# Fitting a minibinder to a TNase-like domain

A helical phenylalanine, flanked by aliphatic and acidic side chains, marks this site on a TNase-like domain-containing protein from Microbacteriaceae. All structures and binding effects described here came from computation, not experiment.

Target, possibly one domain of the protein: MVAVVDGDTIDVATDDGTARVRLIGIDTPEIGRGGEASECYADEARAFLDELLYGQEVELAGDPSQADVDKYGRLLRYVYIDGQSAAELAITAGAGYEYTFDVGYIHRESHQAAERDAIESAVGLWGACG

Starting binder, 90 residues: QEEEEEELTEEERRKKRALMRKLFALMLGLYIALQIEANGRGPSESEPKRYLKMARKALEKMSISELEERLQEAREERRRRREERREEEQ

Co-folded model of the target and the binder:
């Protein structure tokens, strides 16, 4: 079972309870909290991921070049639905930015290509924000 | 139109869902951009969810062949937008 927290974060049911997962290689606009307004396209990014994952079983994969868990306790994983990367689809939709934290990750080139296409097409946040 | 309520194989269902996911990505981004261009402002907070739900219902009724055709149309539209924007950036 998957619950979408925002455009780059989900909660996944595991044998040991719920694990929070941060998707590797994507950064999405922040959902507002504590009276703060959401960043532009934050709700759209969450809605996209929610619709994409609705009713689906996902596969989680780590990346040896990245930490297993970040400083907030979130698992750093790629999320796949039948072999399709949720992060790459979201970047293709213009719902998030390619993100490199410290060192390159395995799928960095494909995420960068998806981002360039979205920017050049002015779709998603690239058309709506700015 | 002849009703095609054929049961899809598991492999065909998987392929159809994969096509729909690609279409969701291409369609949402373009929808939002076009709404801003037409109306001068983006849709309301709830409209993206409503649009995606409507898109899912419509795409679920299509054959795999129709979905492939729609995917090509969406790719062509994004290509046209890229070409138009390159011309504007000279």
């Amino acid at each position: 079972m998957v619950a979408v927290v925002d455009g780059d974060t989900i909660d996944v049911a595991t044998d040991d309870g719920t694990a929070r997962v941060r998707l590797i290689g994507i950064d999405t606009p922040e959902i507002g909290r504590g009276g703060e307004a959401s960043e532009c396209y934050a709700d759209e990014a969450r809605a996209f991921l929610d619709e994409l994952l609705y009713g689906q079983e996902v596969e989680l994969a780590g990346d040896p070049s990245q930490a297993d868990v970040d400083k907030y306790g979130r698992l750093l994983r790629y999320v796949y639905i039948d072999g399709q990367s949720a992060a790459e689809l979201a970047i293709t939709a213009g719902a998030g930015y390619e993100y490199t934290f410290d060192v390159g990750y395995i799928h960095r080139e494909s995420h960068q290509a998806a981002e360039r296409d979205a920017i050049e097409s002015a779709v998603g946040l690239w058309g709506a924000c700015g | 139109q002849e009703e095609e309520e054929e049961e899809l194989t598991e492999e065909e269902r998987r392929k159809k869902r994969a096509l729909m996911r690609k279409l969701f990505a291409l369609m949402l981004g373009l929808y939002i951009a076009l709404q801003i261009e037409a109306n001068g402002r983006g849709p309301s907070e709830s409209e993206p969810k409503r649009y995606l739900k409507m898109a899912r219902k419509a795409l679920e009724k299509m054959s795999i062949s129709e979905l492939e055709e729609r995917l090509q149309e969406a790719r062509e539209e994004r290509r046209r937008r890229r070409e138009e924007r390159r011309e504007e950036e000279q």

The binder's helix 1 crossed that phenylalanine, target F48. Helix 2 lay beside target E44 and E51, and helix 3 presented arginines to target D117 through V123. Each mutant was made from the running best, initially the starting binder, and compared with it.

## Helix 1 and its flanks

The first mutant combined R14E, F24Y and R56Y. Binder R14 had rested against target D82, F24 had grazed target F48 and E51, and R56 had formed a salt bridge and hydrogen bond with E51. Predicted affinity was essentially unchanged, and the starting binder stayed. In a different pose, E14 had no lasting contact, Y24 packed on target L52 and Y56 brushed target Q84. The shift obscured each mutation's effect.

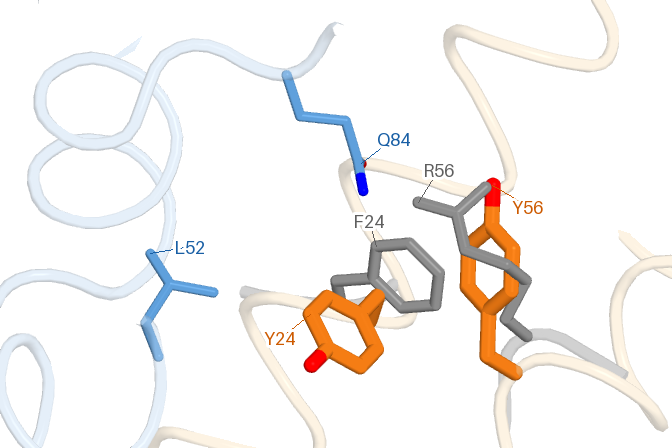
R56Y and F24Y near target L52 and Q84, with the old binder laid onto the new pose, old side chains gray, new ones orange and target residues blue. Only one of the repeated predictions is pictured each time, with dashes for its possible hydrogen bonds; the description keeps to bonds found in a majority of the models.

Next came K22D, G29Q and R86M. Binder K22 had skimmed target Q84 and L89, G29 had shared a backbone hydrogen bond with target G124, and R86 had paired with target E120. Predicted affinity decreased, and the mutant could not be placed reliably. Glycine lets backbones approach closely, so glutamine may have been too bulky, though the other mutations could have contributed.

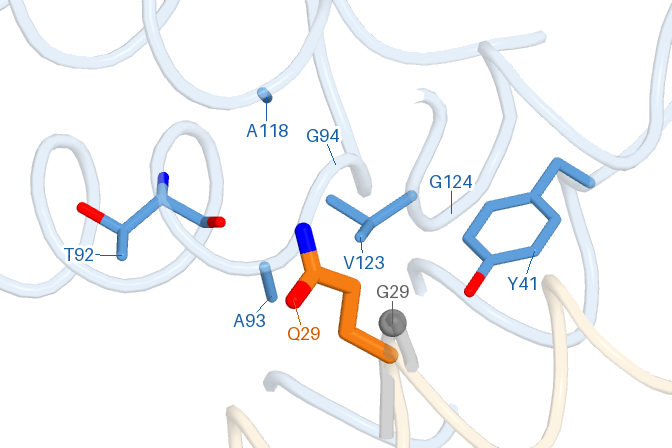
G29Q laid onto the earlier pose, among target Y41, A93, V123 and G124.

R21K, A25G and P48I altered a closely engaged set. Binder R21 had packed against target L52, I81, Q84 and L89, bridging to D82 and hydrogen-bonding to Q84. Binder A25 had nestled among target F48, L89, T92 and A93, while P48 touched target E44. The mutations decreased predicted affinity and left the pose uncertain. Lysine lacks arginine's broad hydrogen-bonding group, and glycine removes a packing methyl while loosening a helix; either could have mattered.

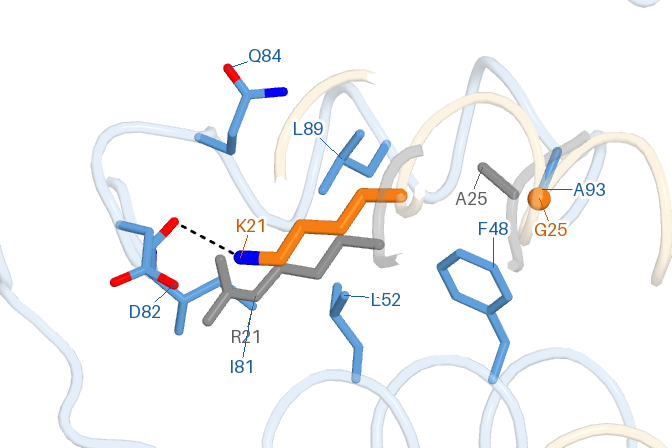
R21K and A25G beside target F48, I81, D82, Q84 and L89.

A25V revisited that hollow, together with L26V and L52M. Binder L26 had only brushed target T92, and binder L52 had leaned on target E51. Predicted affinity decreased, with no dependable placement. Branched valine may have crowded alanine's space, and adjacent valines are also poor helix formers.

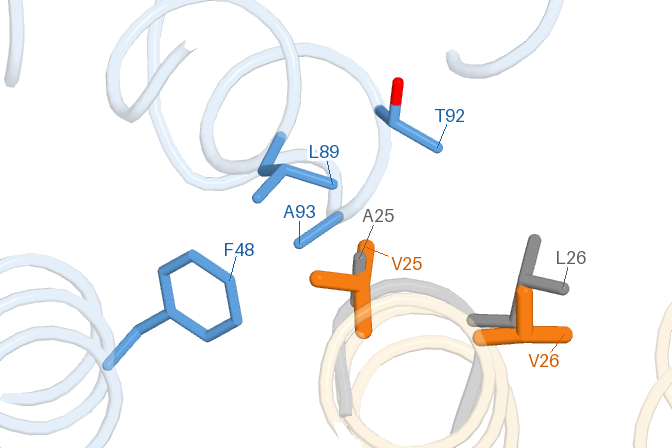
A25V and L26V laid onto the earlier pose, near target F48, L89, T92 and A93.

Another mutant carried A18Q, K22L and I32L. Binder A18 had made a backbone hydrogen bond to target Q84, K22 lay at the edge of that residue, and I32 had packed on target Y41. Predicted affinity increased, making this the running best. Q18 kept the bond, packed on target Q84 and hydrogen-bonded to the backbone of target D82. L22 remained peripheral, while L32 touched both target Y41 and A128. The added reach at 18 and 32 plausibly outweighed the loss of hydrogen bonds from binder G29 and R56.

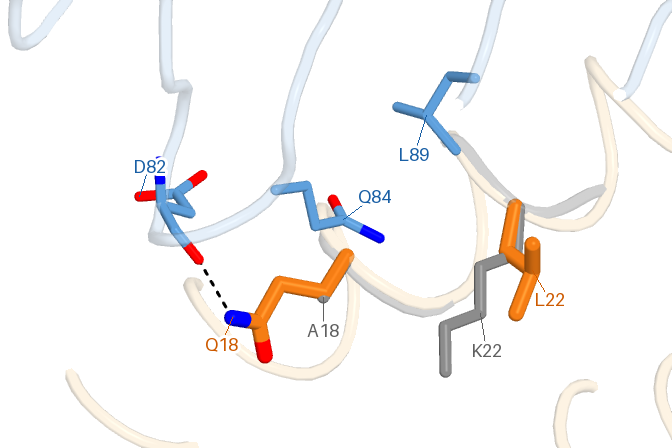
A18Q and K22L beside target D82, Q84 and L89.

## The target's 82 and 124 loops and the surface between

R14K, G29V and R78L followed. Binder R14 now had a salt bridge and hydrogen bond to target D82, and G29 lay lightly against target A93, V123 and G124. Binder R78 had bridged to target D117, hydrogen-bonded to the T92 backbone and packed on V123. Predicted affinity decreased sharply, and no trustworthy pose emerged. Leucine cannot make arginine's polar bonds, and valine may have obstructed the close approach at 29.

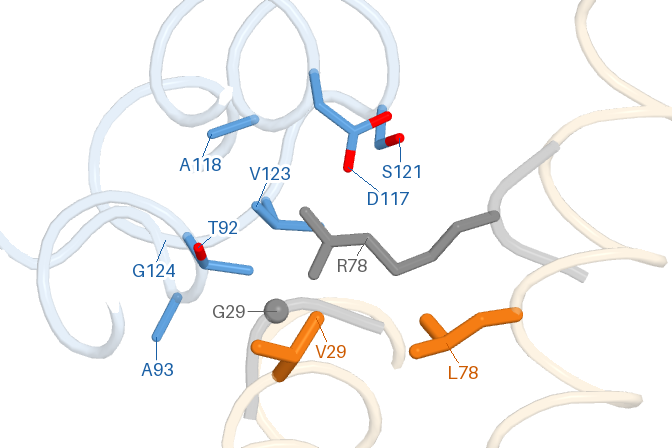
R78L and G29V near target T92, D117, V123 and G124.

A25Q was paired with K49W, changing the alanine beside target F48 and L89 and a lysine that had rested on target A47. A large decrease in predicted affinity followed, without a credible pose. Glutamine probably overfilled a small, mostly nonpolar hollow, although the bulky tryptophan could have shared the blame.

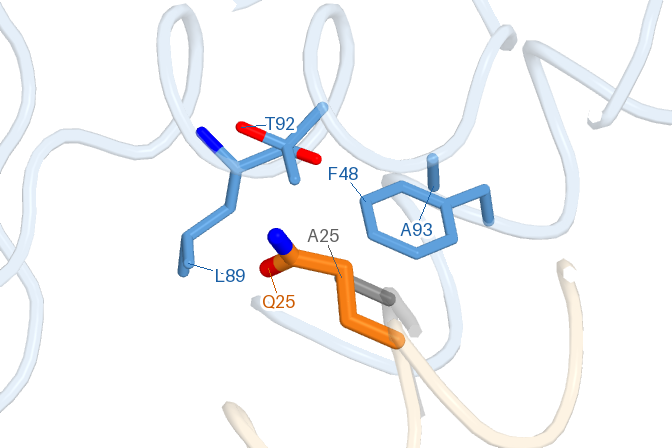
A25Q among target F48, L89, T92 and A93.

R14K returned with A33G and R86K. Besides R14's bonds to target D82, this involved A33's slight touch on target A122 and R86's salt bridge with target E120. Predicted affinity held steady, so the running best stayed. K14 merely packed on D82, G33 grazed target Y41 and G124, and K86 disengaged, while binder G29 regained its hydrogen bond. These outer salt bridges appeared dispensable, which pointed to G29V or R78L in the earlier R14K mutant.

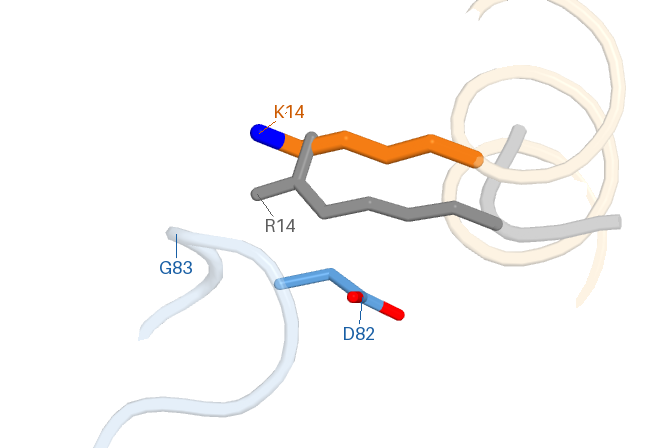
R14K beside target D82 and G83.

F24H and L28M accompanied R86K in the next mutant. Binder F24 had packed on target E51, L28 on target F48, and R86 had paired with target E120. There was no clear change in predicted affinity, and none was kept. H24 still met E51, M28 spanned target E44 and F48, and K86 again let go. Methionine seemed an adequate substitute for leucine over the aromatic ring.

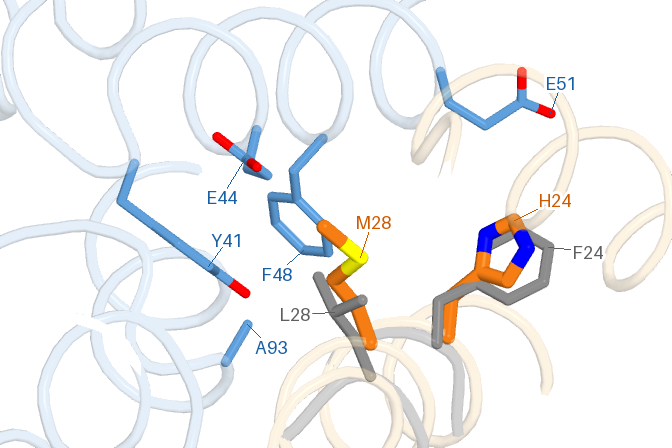
L28M and F24H near target E44, F48 and E51.

## Helix 3 and the neighboring contacts

R78K, R81Y and R82T replaced a cluster of arginines. Binder R78 had linked target T92, D117 and V123, R81 had hydrogen-bonded to the backbone of target S121, and R82 had bridged to target D117 while packing on E120 and S121. Predicted affinity decreased, and the binder's position became uncertain. A lone lysine probably could not replace a network serving both a carboxylate and backbone oxygens.

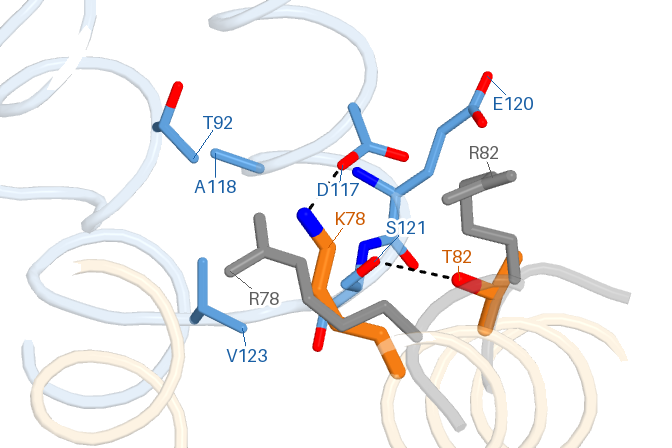
R78K and R82T near target T92, D117, E120 and S121.

R56F and R78V exchanged charged residues for hydrophobic ones, where R56 had paired with target E51 and R78 with target D117. This decreased predicted affinity. F56 found no stable partner, and V78 only packed on target S121, losing the links to T92, D117 and V123. Since an aromatic at 56 had been tolerated earlier, albeit in another pose, R78V was the likelier cause.

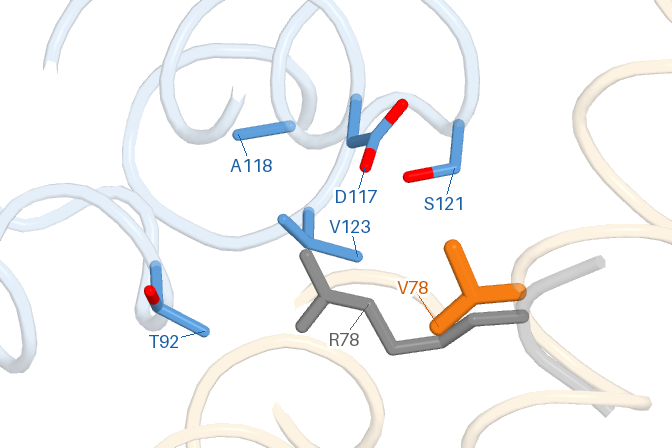
R78V near target T92, D117, S121 and V123.

The next mutations were R17K, L22N and R82Y. Binder R17 had formed a salt bridge with target D82, L22 had skimmed target Q84 and L89, and binder R82 had paired with target D117. Predicted affinity decreased steeply, and the complex could not be modelled with confidence. Disturbing charge pairs at both ends of the site may have been costly, and asparagine also suits a helix poorly.

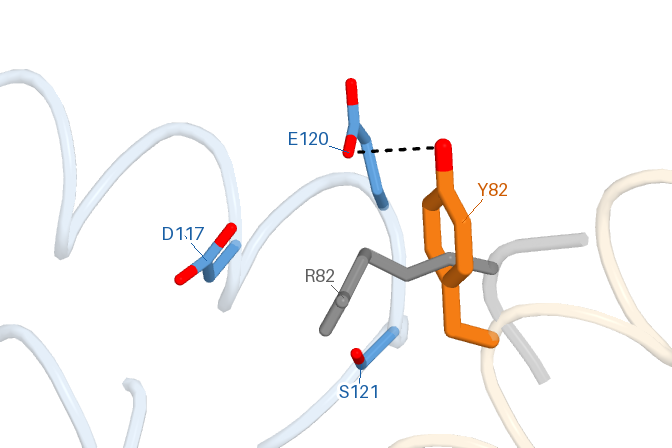
R82Y beside target D117, E120 and S121.

## Along helix 1 toward target Y41 and A128

L22F, L26E and G29N changed lightly touching positions: L22 by target Q84 and L89, L26 by T92, and G29 by A93, V123 and G124. The decrease in predicted affinity was large, with no settled pose. Every side chain tried at 29 had accompanied a decrease, suggesting a lack of room, though none was tested alone.

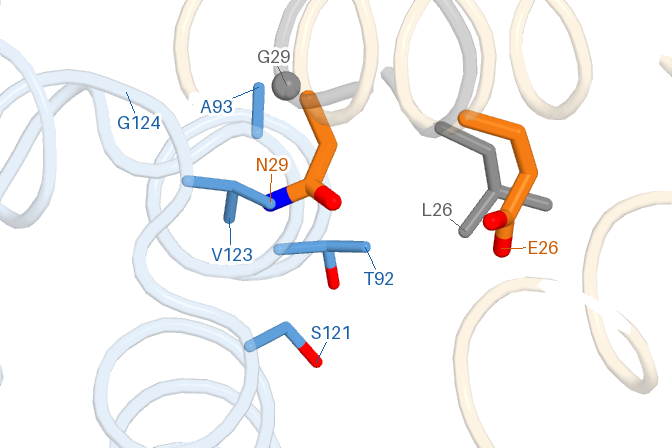
G29N and L26E laid onto the earlier pose, near target T92, A93, V123 and G124.

L32M came with I36T. Binder L32 had packed on target Y41 and A128, while I36 had only grazed target G127 and A128. Predicted affinity increased markedly, and both mutations entered the running best. M32 lay against target Y41 and E44, and T36 settled on A128. Binder G29 recovered its bond to target G124, and L30 met target V123. Flexible methionine and smaller threonine may have seated the helix better, but those last contacts had also appeared without a gain, so the size of the increase was not fully explained.

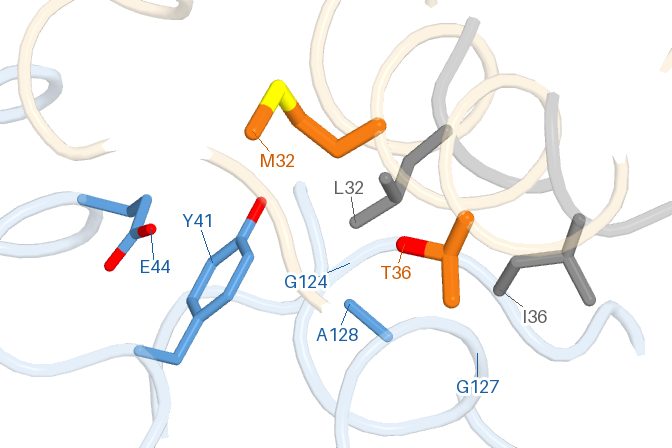
L32M and I36T near target Y41, E44, G127 and A128.

F24L, L28F and G42I were added next. Binder F24 had rested on target E51 and L28 on target F48, whereas G42, in a loop, had no steady partner. An increase in predicted affinity made this the running best. L24 retained only glancing contacts, F28 packed on target F48, and I42 reached target A128. Binder R78 also gained a backbone hydrogen bond with target S121. Aromatic packing and the new loop contact were both plausible contributors.

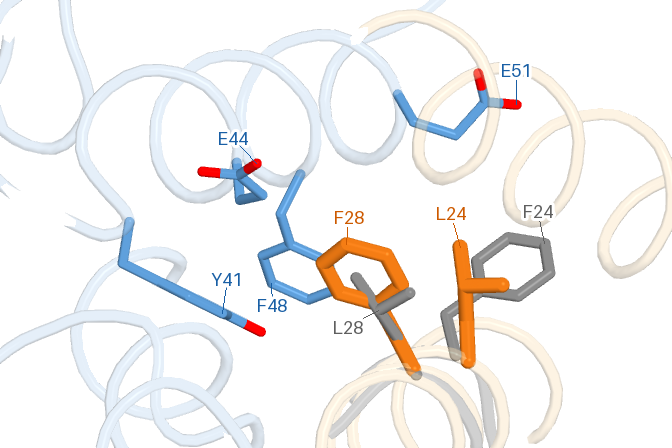
L28F and F24L near target Y41, E44, F48 and E51.

## The edges of the site

A33Q, T36Y and R78G were then combined. Binder A33 had skirted the target's 122–127 stretch, T36 had packed on target A128, and R78 had engaged target T92, D117, S121 and V123. Predicted affinity decreased greatly. Q33 hydrogen-bonded to the backbone of target A122 and Y36 still met A128, but G78 scarcely reached S121, and binder R82 lost its bridge to D117. Loss of the arginine network was the likeliest reason, consistent with every other replacement at 78.

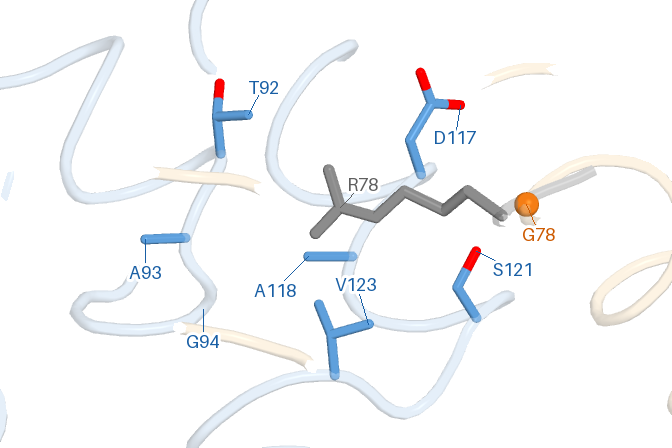
R78G near target T92, D117, S121 and V123.

R14K was also tried with K49A, changing the arginine bonded to target D82 and the lysine resting on target A47. Predicted affinity stayed about level, and neither was kept. K14 only packed on D82, A49 lost contact, and binder I42 picked up target Y41. Both mutated positions seemed to contribute little.

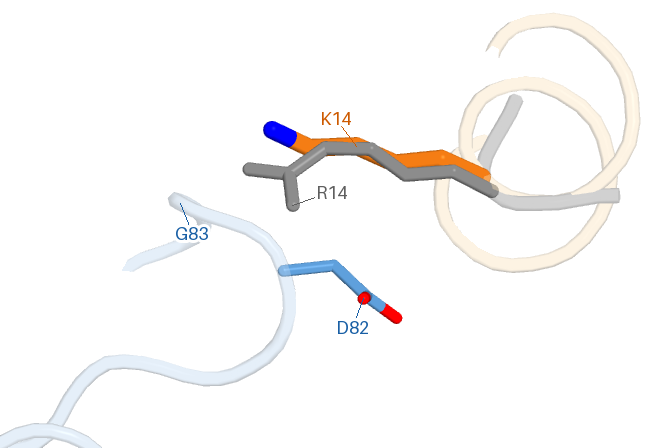
R14K next to target D82 and G83.

## The whole interface

The best design carried A18Q, K22L, F24L, L28F, L32M, I36T and G42I. Its interface was confidently modelled, with a large increase in predicted affinity over the start.

Final binder: QEEEEEELTEEERRKKRQLMRLLLALMFGLYMALQTEANGRIPSESEPKRYLKMARKALEKMSISELEERLQEAREERRRRREERREEEQ

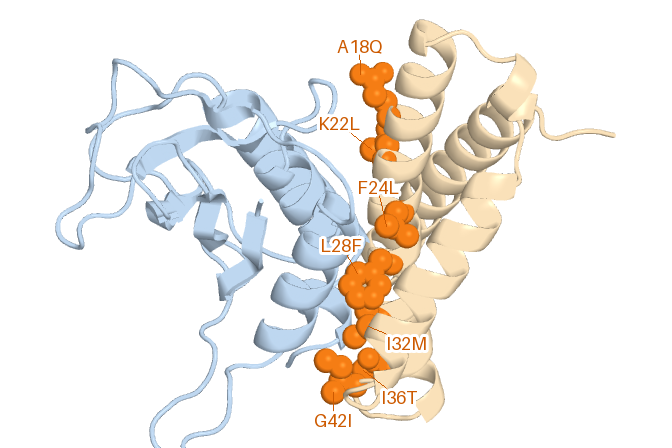
The final complex, with the target pale blue, the binder pale orange and the side chains that differ from the start as orange spheres.

The predictions favored a helix lying close across the target, held by polar contacts on either side. Because mutations came in groups, these preferences remain inferences. In the center, they favored alanine at binder 25 beside target F48 and L89, glycine at 29 against target G124, and phenylalanine at 28 on F48. Farther along, methionine at 32 suited target Y41 and E44, while threonine at 36 and isoleucine at 42 covered target A128.

Around target D82 and Q84, the favored binder residues were R17, Q18 and R21. Around target D117 and S121, they were R78 above all, supported by R81 and R82. Binder positions 14, 24 and 86 were more forgiving, and 49 accepted alanine. The predictions argued against enlarging 25 or 29, trimming 25 to glycine, or stripping the arginines that reach target D117.